A minibinder for a bacterial YdhG-like domain-containing protein

The target was a bacterial YdhG-like domain-containing protein, or possibly one domain of it, with this sequence: MPTRQATKRLVKKTGPTRRAGAARPARPESIDEYLAAVPVDKRRALAKLRTQIRAAAPEATEGISYGVPTFKLEGRLLVSFGAAVAHCSLYGVNGTDATGAQLTELESYDTSGKGTVRFAADKPLPQALVTKLVKARIARLKKASGTTSRVNDVAAPRWRR

The starting design was a minibinder of 63 residues: MEEYKKEIIKYLKSLGYNPSENDEKSEEIFIMAEALLENYGKPIYLELFKKFLKDNKPEIKVQ

Structure prediction before any mutation:
Amino acid sequence: MPTRQATKRLVKKTGPTRRAGAARPARPESIDEYLAAVPVDKRRALAKLRTQIRAAAPEATEGISYGVPTFKLEGRLLVSFGAAVAHCSLYGVNGTDATGAQLTELESYDTSGKGTVRFAADKPLPQALVTKLVKARIARLKKASGTTSRVNDVAAPRWRR
Amino acid sequence: MEEYKKEIIKYLKSLGYNPSENDEKSEEIFIMAEALLENYGKPIYLELFKKFLKDNKPEIKVQ
């Protein structure tokens, strides 16, 4: 069936979301590499988010963990972010500020229960909101660090028994 | 419960773990699973999650 129909089929075959990226099993080795593979609208939104997180946590380092853009603070997971099919996401945050008060700014965003804020590529998170979310996460990390001092630090996670 | 959480819990139990949704360690695991699912979809996300779990079981610090 090598006709103009076959050519249209070939064009459709070249359009699948998993064509080249999925066929290459290697995962991005840097956030730049990750963003280069993301559609342009999400790439722009996530590049902005990356800059916003850097501003909120200038001592954090950035990298890739299991193919997901990740920021770490003092070797600990701070936040991650990425592109889904229909939205962008910021992972590892909850809907409260550093004191535990609800962030009403999140009412116009889809929040995924325990730790994800989702946003459309054309509705990026405002800098002030990103700063509040990231600083609340930092405060929780510092509190956990002080709370986990010497008293029970080697209690094995129930996970491993 | 979200469908992916059921899949992850089933896998963890098959390895002999006893996960809980309210456990702080479980929360971090489910956040990673969600991130992998959103970024890579099925079936790739589960492959990556298994690698994450293998690499991080002793190092998933919940302290």

The site centered on a set of target strands carrying Val68, Ser80, Ser89, Tyr91, Ser112, Thr116 and Arg118, with Tyr66, Gly67 and His87 in loops and Tyr34 in a helix. The binder laid its second helix across this surface and brought its third helix against target Tyr66. Several other binder residues rested on target Trp159, near the end of the chain. Every structure and outcome described here was computed, and nothing was measured.

The first design changed binder tyrosine 17, a loop residue resting on target Trp159, to phenylalanine. Predicted binding was essentially unchanged, and the swap was not kept. The binder shifted, and Phe17 had no consistent contact with the target, suggesting that neither the hydroxyl nor this contact mattered much.

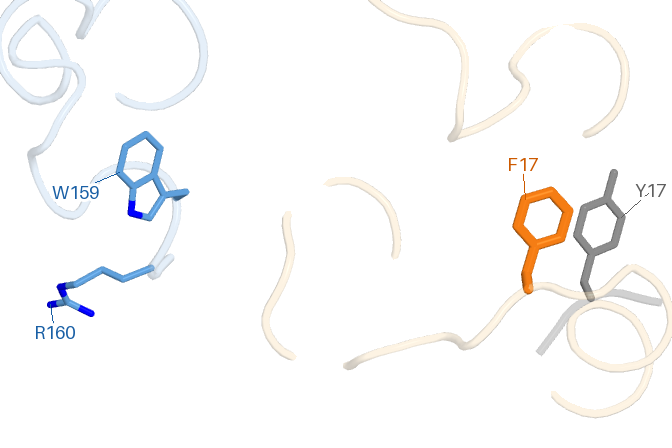
Binder tyrosine 17 to phenylalanine near target Trp159 and Arg160, with the old side chain in gray, the new one in orange and target residues in blue. The close-ups each come from a single predicted structure, whose polar contacts are dashed; the text follows the consensus of the predictions, so the two can differ.

Next, binder lysine 42, a loop residue with no regular target partner, was changed to methionine. The predicted effect was negative, and the swap was dropped. Met42 also found no partner, while the binder moved and its Glu34 stopped packing against target Thr116. An exposed loop may prefer a charged side chain, though the contacts did not establish a cause.

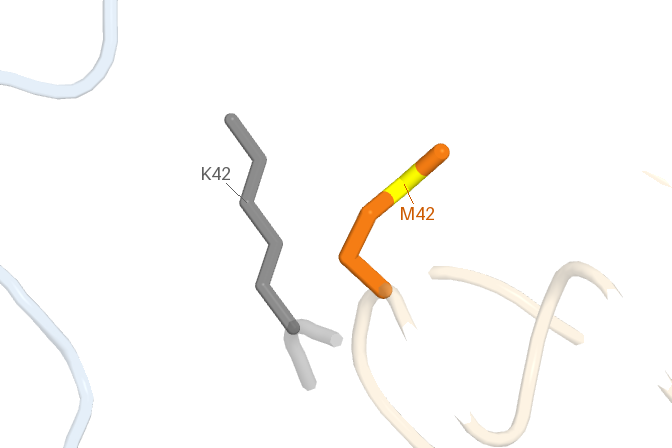
Binder lysine 42 to methionine, with no target residue close enough to be drawn.

Two swaps in the second helix followed, glutamate 27 to isoleucine and tyrosine 40 to leucine. Binder Glu27 had only grazed target Lys114, whereas Tyr40 lay against target Gly67 and hydrogen-bonded to its backbone. The pair was predicted to diminish binding and was discarded. In the shifted complex, Ile27 brushed target Arg137 and Arg140, and Leu40 made no lasting contact. Leucine cannot replace tyrosine's hydrogen bond, a plausible cause, although the swaps were not separated.

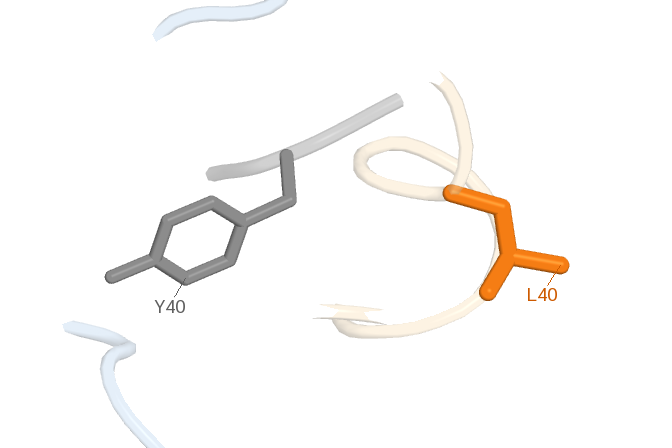
Binder tyrosine 40 to leucine, with the old binder overlaid on the new pose and no target residue within drawing range.

Another design combined asparagine 39 to glutamine, in the second helix, with isoleucine 44 to arginine, in the third. Binder Asn39 had hydrogen-bonded to target Tyr34 and Tyr91, and Ile44 had no steady partner. Predicted binding stayed about level, so neither swap was adopted. Gln39 kept the bond to Tyr34, traded Tyr91 for the backbone of target Phe81, and packed against target Val68 and Gly82, while Arg44 remained free. As the binder shifted, its Leu36 reached Val68 and its Glu34 lost its packing on Thr116. These changes may have offset one another.

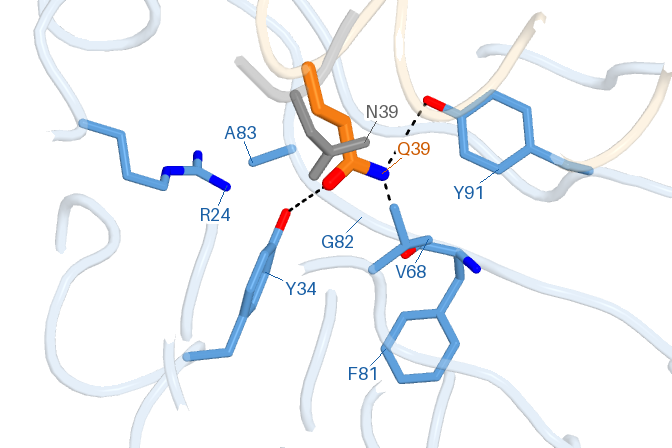
Binder asparagine 39 to glutamine among target Tyr34, Val68, Phe81, Gly82 and Tyr91.

Alanine 35 to tyrosine was then paired with lysine 42 to tyrosine. Binder Ala35, in the second helix, had sat against target Val68 and Tyr91, while Lys42 had no stable contact. The result was a large predicted loss, and the pair was set aside. The binder could no longer be placed reliably on the target. A rigid ring may have crowded the space around position 35, but either swap could have contributed.

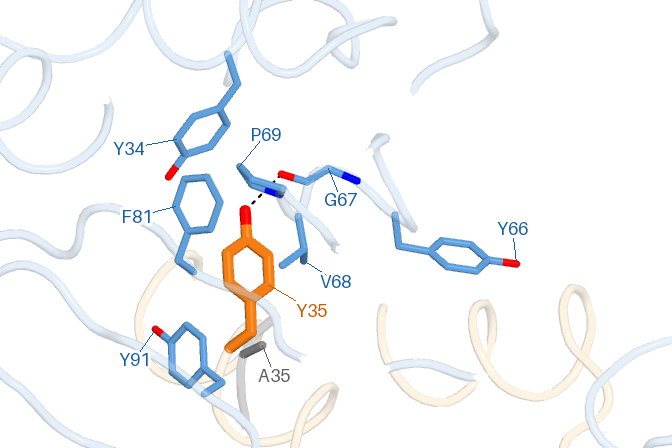
Binder alanine 35 to tyrosine, with target Tyr34, Val68, Phe81 and Tyr91 among its neighbors.

The next design changed alanine 35 to lysine and phenylalanine 52 to tyrosine. Binder Ala35 again started against target Val68 and Tyr91, and Phe52, in the third helix, against target Tyr66. Together the swaps were predicted to boost binding, and this became the best design so far. Lys35 retained alanine's partners and reached target Ser80, packing against it and forming a hydrogen bond. Tyr52 stayed on Tyr66. With a shift in the pose, binder Asn39 gained target Val68 and binder Ile31 left target Gly92. Lysine seemed well suited, with a slender carbon chain for the nonpolar surface and an amine for the serine, but this design alone could not divide the credit.

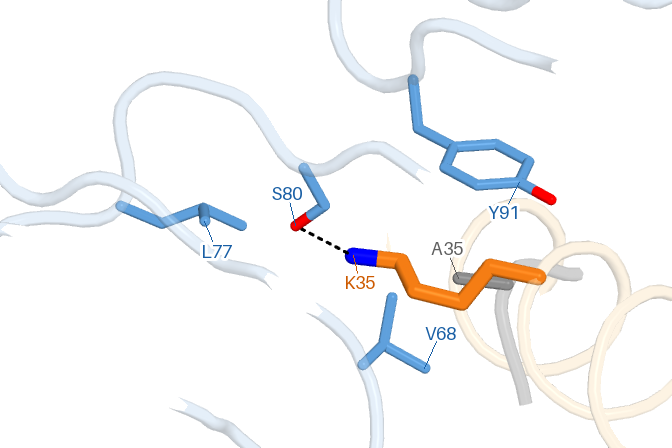
Binder alanine 35 to lysine beside target Val68, Leu77, Ser80 and Tyr91.

On that background, binder asparagine 39 was changed to lysine. The asparagine had packed against target Val68 and hydrogen-bonded to Tyr34, Tyr91 and the backbone of Ala83. Predicted binding fell sharply, and Asn39 was retained. No dependable model of the complex emerged. An amide both donates and accepts hydrogen bonds, whereas lysine only donates, and it would probably have brought extra length and charge into a confined space near binder Lys35.

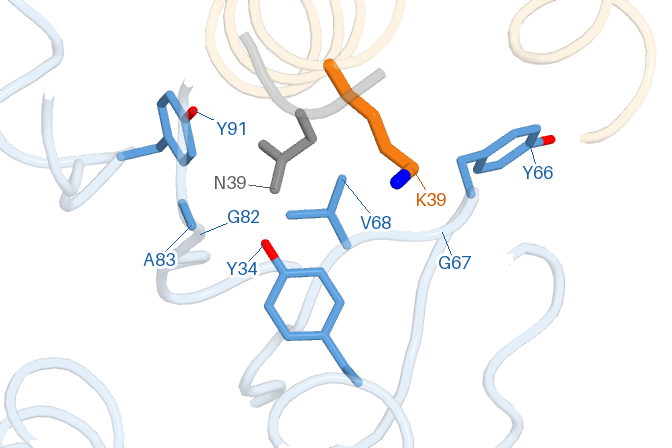
Binder asparagine 39 to lysine among target Tyr34, Val68, Ala83 and Tyr91.

Binder aspartate 23, at the start of the second helix and without a steady target contact, was changed to proline. This gave a predicted gain and was carried into the best design so far. The pose shifted, but Pro23 had no regular partner either, so direct contacts did not explain the gain. Proline is often favorable in a helix's first turn and may have steadied the binding helix.

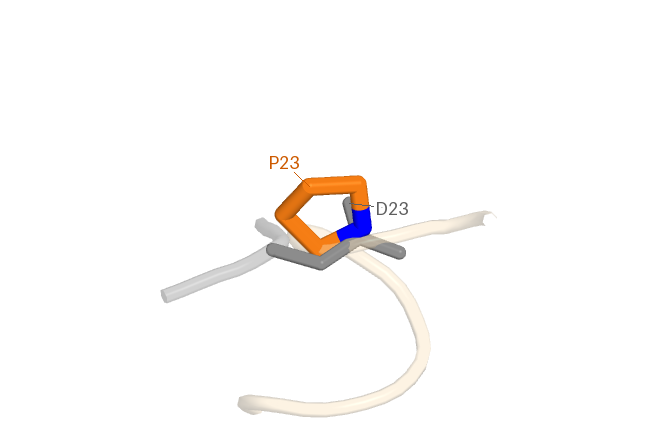
Binder aspartate 23 to proline, with the old binder overlaid on the new pose and no target residue near enough to show.

Binder lysine 35, which touched target Val68 and Tyr91 and bonded to Ser80, was then returned to alanine. The predicted effect was negative, so the lysine stayed. Ala35 kept Val68 and Tyr91 but could not reach Ser80. The binder moved, its Ile31 meeting Tyr91 and its Asn39 leaving Val68. Because Tyr52 remained in place, this design isolated a contribution from Lys35, probably through its reach to the serine.

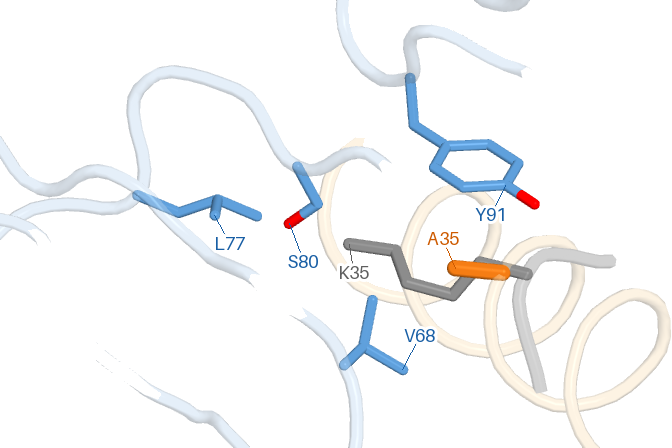
Binder lysine 35 to alanine, shown with target Val68, Leu77, Ser80 and Tyr91.

In the third helix, binder lysine 51, which lay against target Tyr66, was changed to glutamine. The swap was predicted to diminish binding greatly and was rejected. The binder's position became uncertain, leaving no new contacts to interpret. Lysine can lay its carbon chain along an aromatic ring and hold a positive charge nearby, which the shorter, neutral glutamine may have been unable to match.

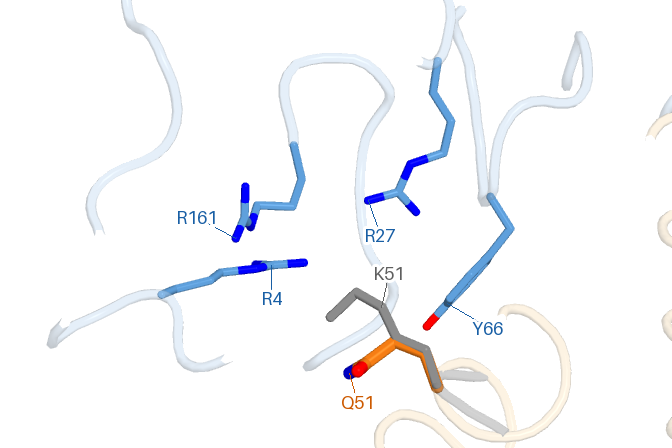
Binder lysine 51 to glutamine, overlaid on the earlier design's pose, with target Arg4, Arg27, Tyr66 and Arg161.

Binder lysine 35, with its contacts to target Val68, Ser80 and Tyr91, was next changed to tyrosine. A large predicted loss followed, and the swap was abandoned. The binder adopted a different pose, in which Tyr35 still touched Val68 and Tyr91 but hydrogen-bonded to target Tyr34 instead of Ser80. Since even alanine had held roughly the original arrangement, the ring's bulk was a likely problem in addition to the missing bond.

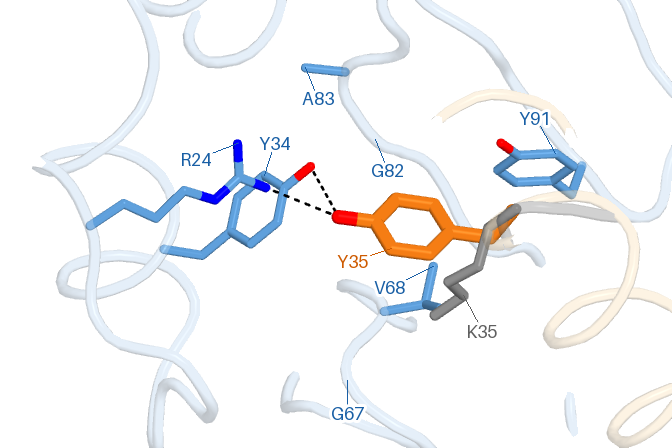
Binder lysine 35 to tyrosine, with the old binder overlaid on the new pose, near target Tyr34, Val68 and Tyr91.

Binder proline 19 was changed to leucine. This loop residue had rested on target Trp159 in the starting design but no longer had a consistent contact. The predicted effect was positive, making this the best design so far. Leu19 did not engage the target either, so the contacts offered no explanation. Any benefit may have come from the loop's conformation or from packing within the binder.

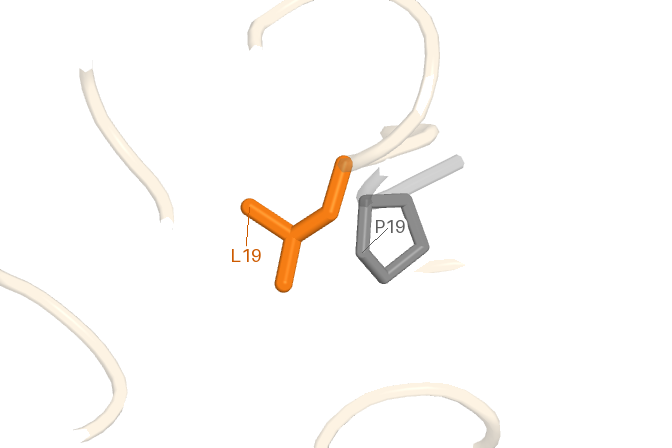
Binder proline 19 to leucine, with no target residue close enough to appear.

With Leu19 in place, lysine 51 to glutamine was tried again, the binder's lysine still lying on target Tyr66. It again brought a steep predicted loss and was not kept. Once more the complex could not be modelled with confidence, strengthening the inference that this site depended on lysine's length or charge.

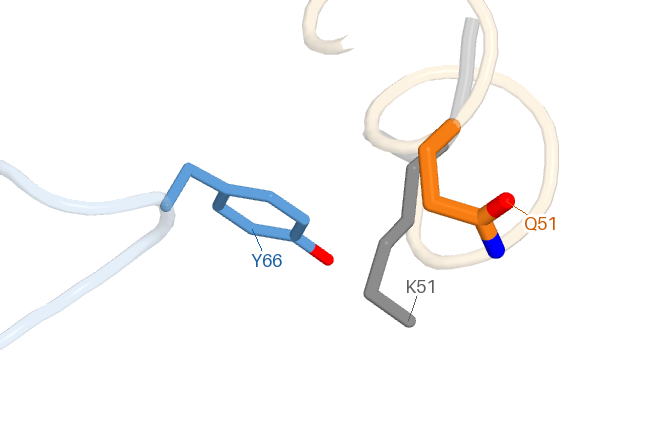
Binder lysine 51 to glutamine beside target Tyr66, overlaid on the earlier design's pose.

Lysine 35 to alanine was also repeated on this background, where the binder's lysine still met target Val68, Ser80 and Tyr91. This time the predicted loss was large, and Lys35 was retained. As before, alanine touched only Val68 and Tyr91, and binder Asn39 came away from Val68. The lysine therefore appeared both to supply its own hydrogen bond and to help seat a neighbor.

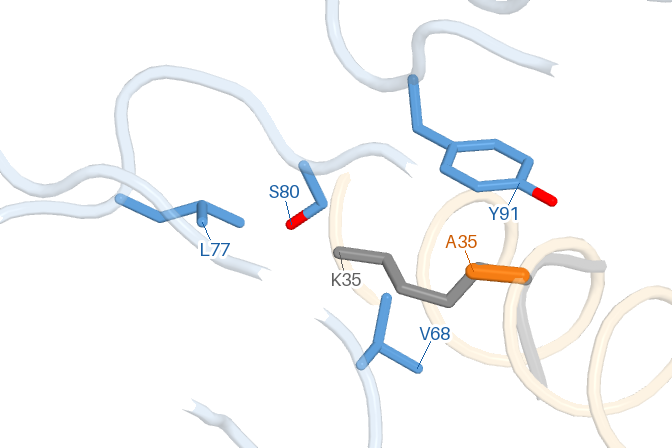
Binder lysine 35 to alanine against target Val68, Leu77, Ser80 and Tyr91.

Serine 26 to glycine was then combined with asparagine 39 to glutamine, both in the second helix. Binder Ser26 had no regular partner, while Asn39 touched target Val68 and bonded to Tyr34, Tyr91 and the Ala83 backbone. The pair was predicted to diminish binding and was dropped. Gln39 preserved all of those contacts and Gly26 added none, but the binder shifted, losing the packing of its Glu34 on target Thr116 and a hydrogen bond from its Asn56 to target Tyr66. Glycine may have loosened the helix, or the longer amide may have displaced it, since the same Thr116 contact had gone in the earlier Gln39 design.

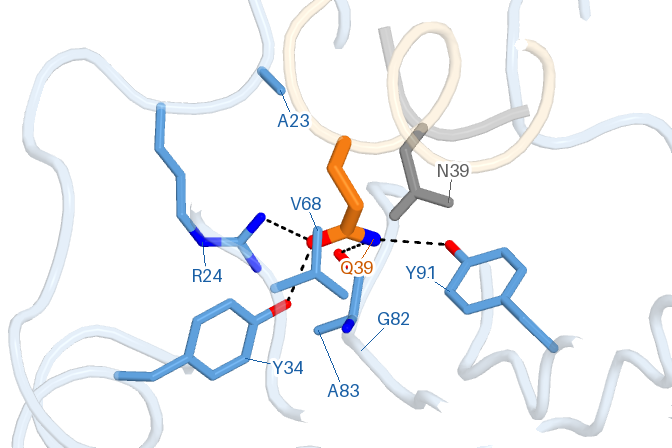
Binder asparagine 39 to glutamine, shown with target Tyr34, Val68, Ala83 and Tyr91.

Binder leucine 48, a third-helix residue in marginal contact with target Tyr66, was changed to isoleucine. This produced a predicted loss, so the leucine remained. In the shifted pose Ile48 packed against both Tyr66 and target Arg27, so added contact did not account for the outcome. Isoleucine branches close to the backbone and may have fitted the helix less well.

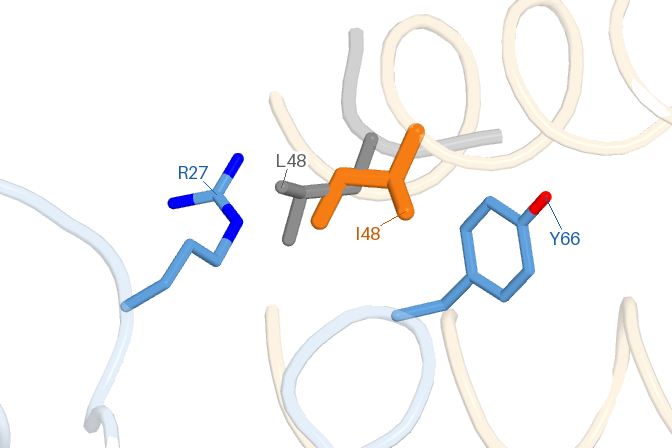
Binder leucine 48 to isoleucine near target Arg27 and Tyr66.

Binder tyrosine 52, which packed against target Tyr66, was changed to leucine. The predicted effect was strongly negative, and the swap was discarded. Leu52 still touched Tyr66, but the binder moved, bringing its Leu53 and Ile60 onto target Trp159. Both phenylalanine and tyrosine had served at this position, which suggested that a flat aromatic ring mattered more than simple hydrophobic contact.

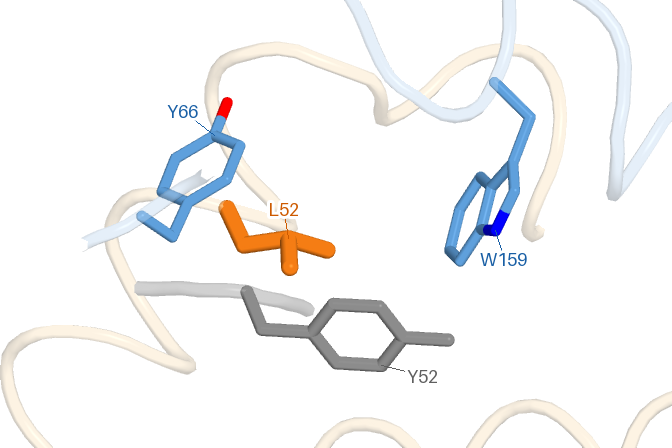
Binder tyrosine 52 to leucine, with target Tyr66 and Trp159.

The best design overall carried proline 19 to leucine, aspartate 23 to proline, alanine 35 to lysine and phenylalanine 52 to tyrosine. It was predicted to bind far better than the starting design, and its interface was modelled with confidence. Its sequence was: MEEYKKEIIKYLKSLGYNLSENPEKSEEIFIMAEKLLENYGKPIYLELFKKYLKDNKPEIKVQ

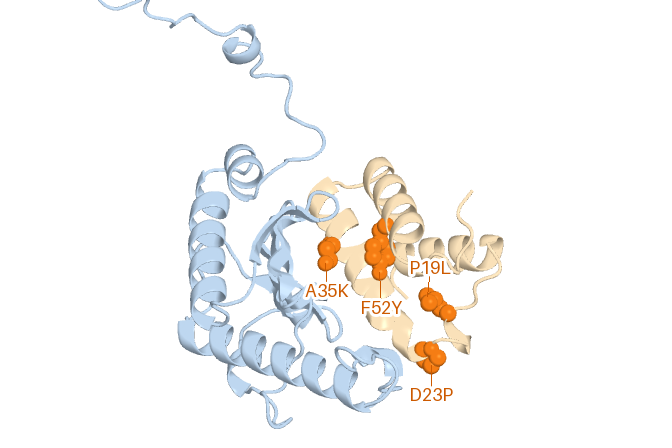
The whole final complex, with the target in pale blue, the binder in pale orange and the side chains that differ from the start as orange spheres.

Taken together, the predictions favored a second helix that met the target's strands with well-fitted polar side chains. Binder position 35 preferred lysine, which ran past target Val68 and Tyr91 to bond with Ser80. Position 39 favored a neutral amide among target Tyr34, Tyr91 and Ala83, with glutamine showing no advantage over asparagine. Tyrosine at 40 bonded to the target's Gly67 backbone, though it was never varied alone. Binder Glu34 and Glu38 formed salt bridges with target Arg118, the former also bonding to target Ser112 and Thr116 and the latter to His87, Ser89 and Tyr91. These acids looked central but were never swapped.

Around target Tyr66, the predictions favored lysine at binder position 51, an aromatic ring at 52 and leucine at 48, alongside the untested Leu36, Asp55 and Asn56. Away from the interface they preferred Leu19 and Pro23, and the final interface did without target Trp159. They argued against alanine or tyrosine at 35, lysine at 39, methionine at 42, isoleucine at 48, glutamine at 51 and leucine at 52.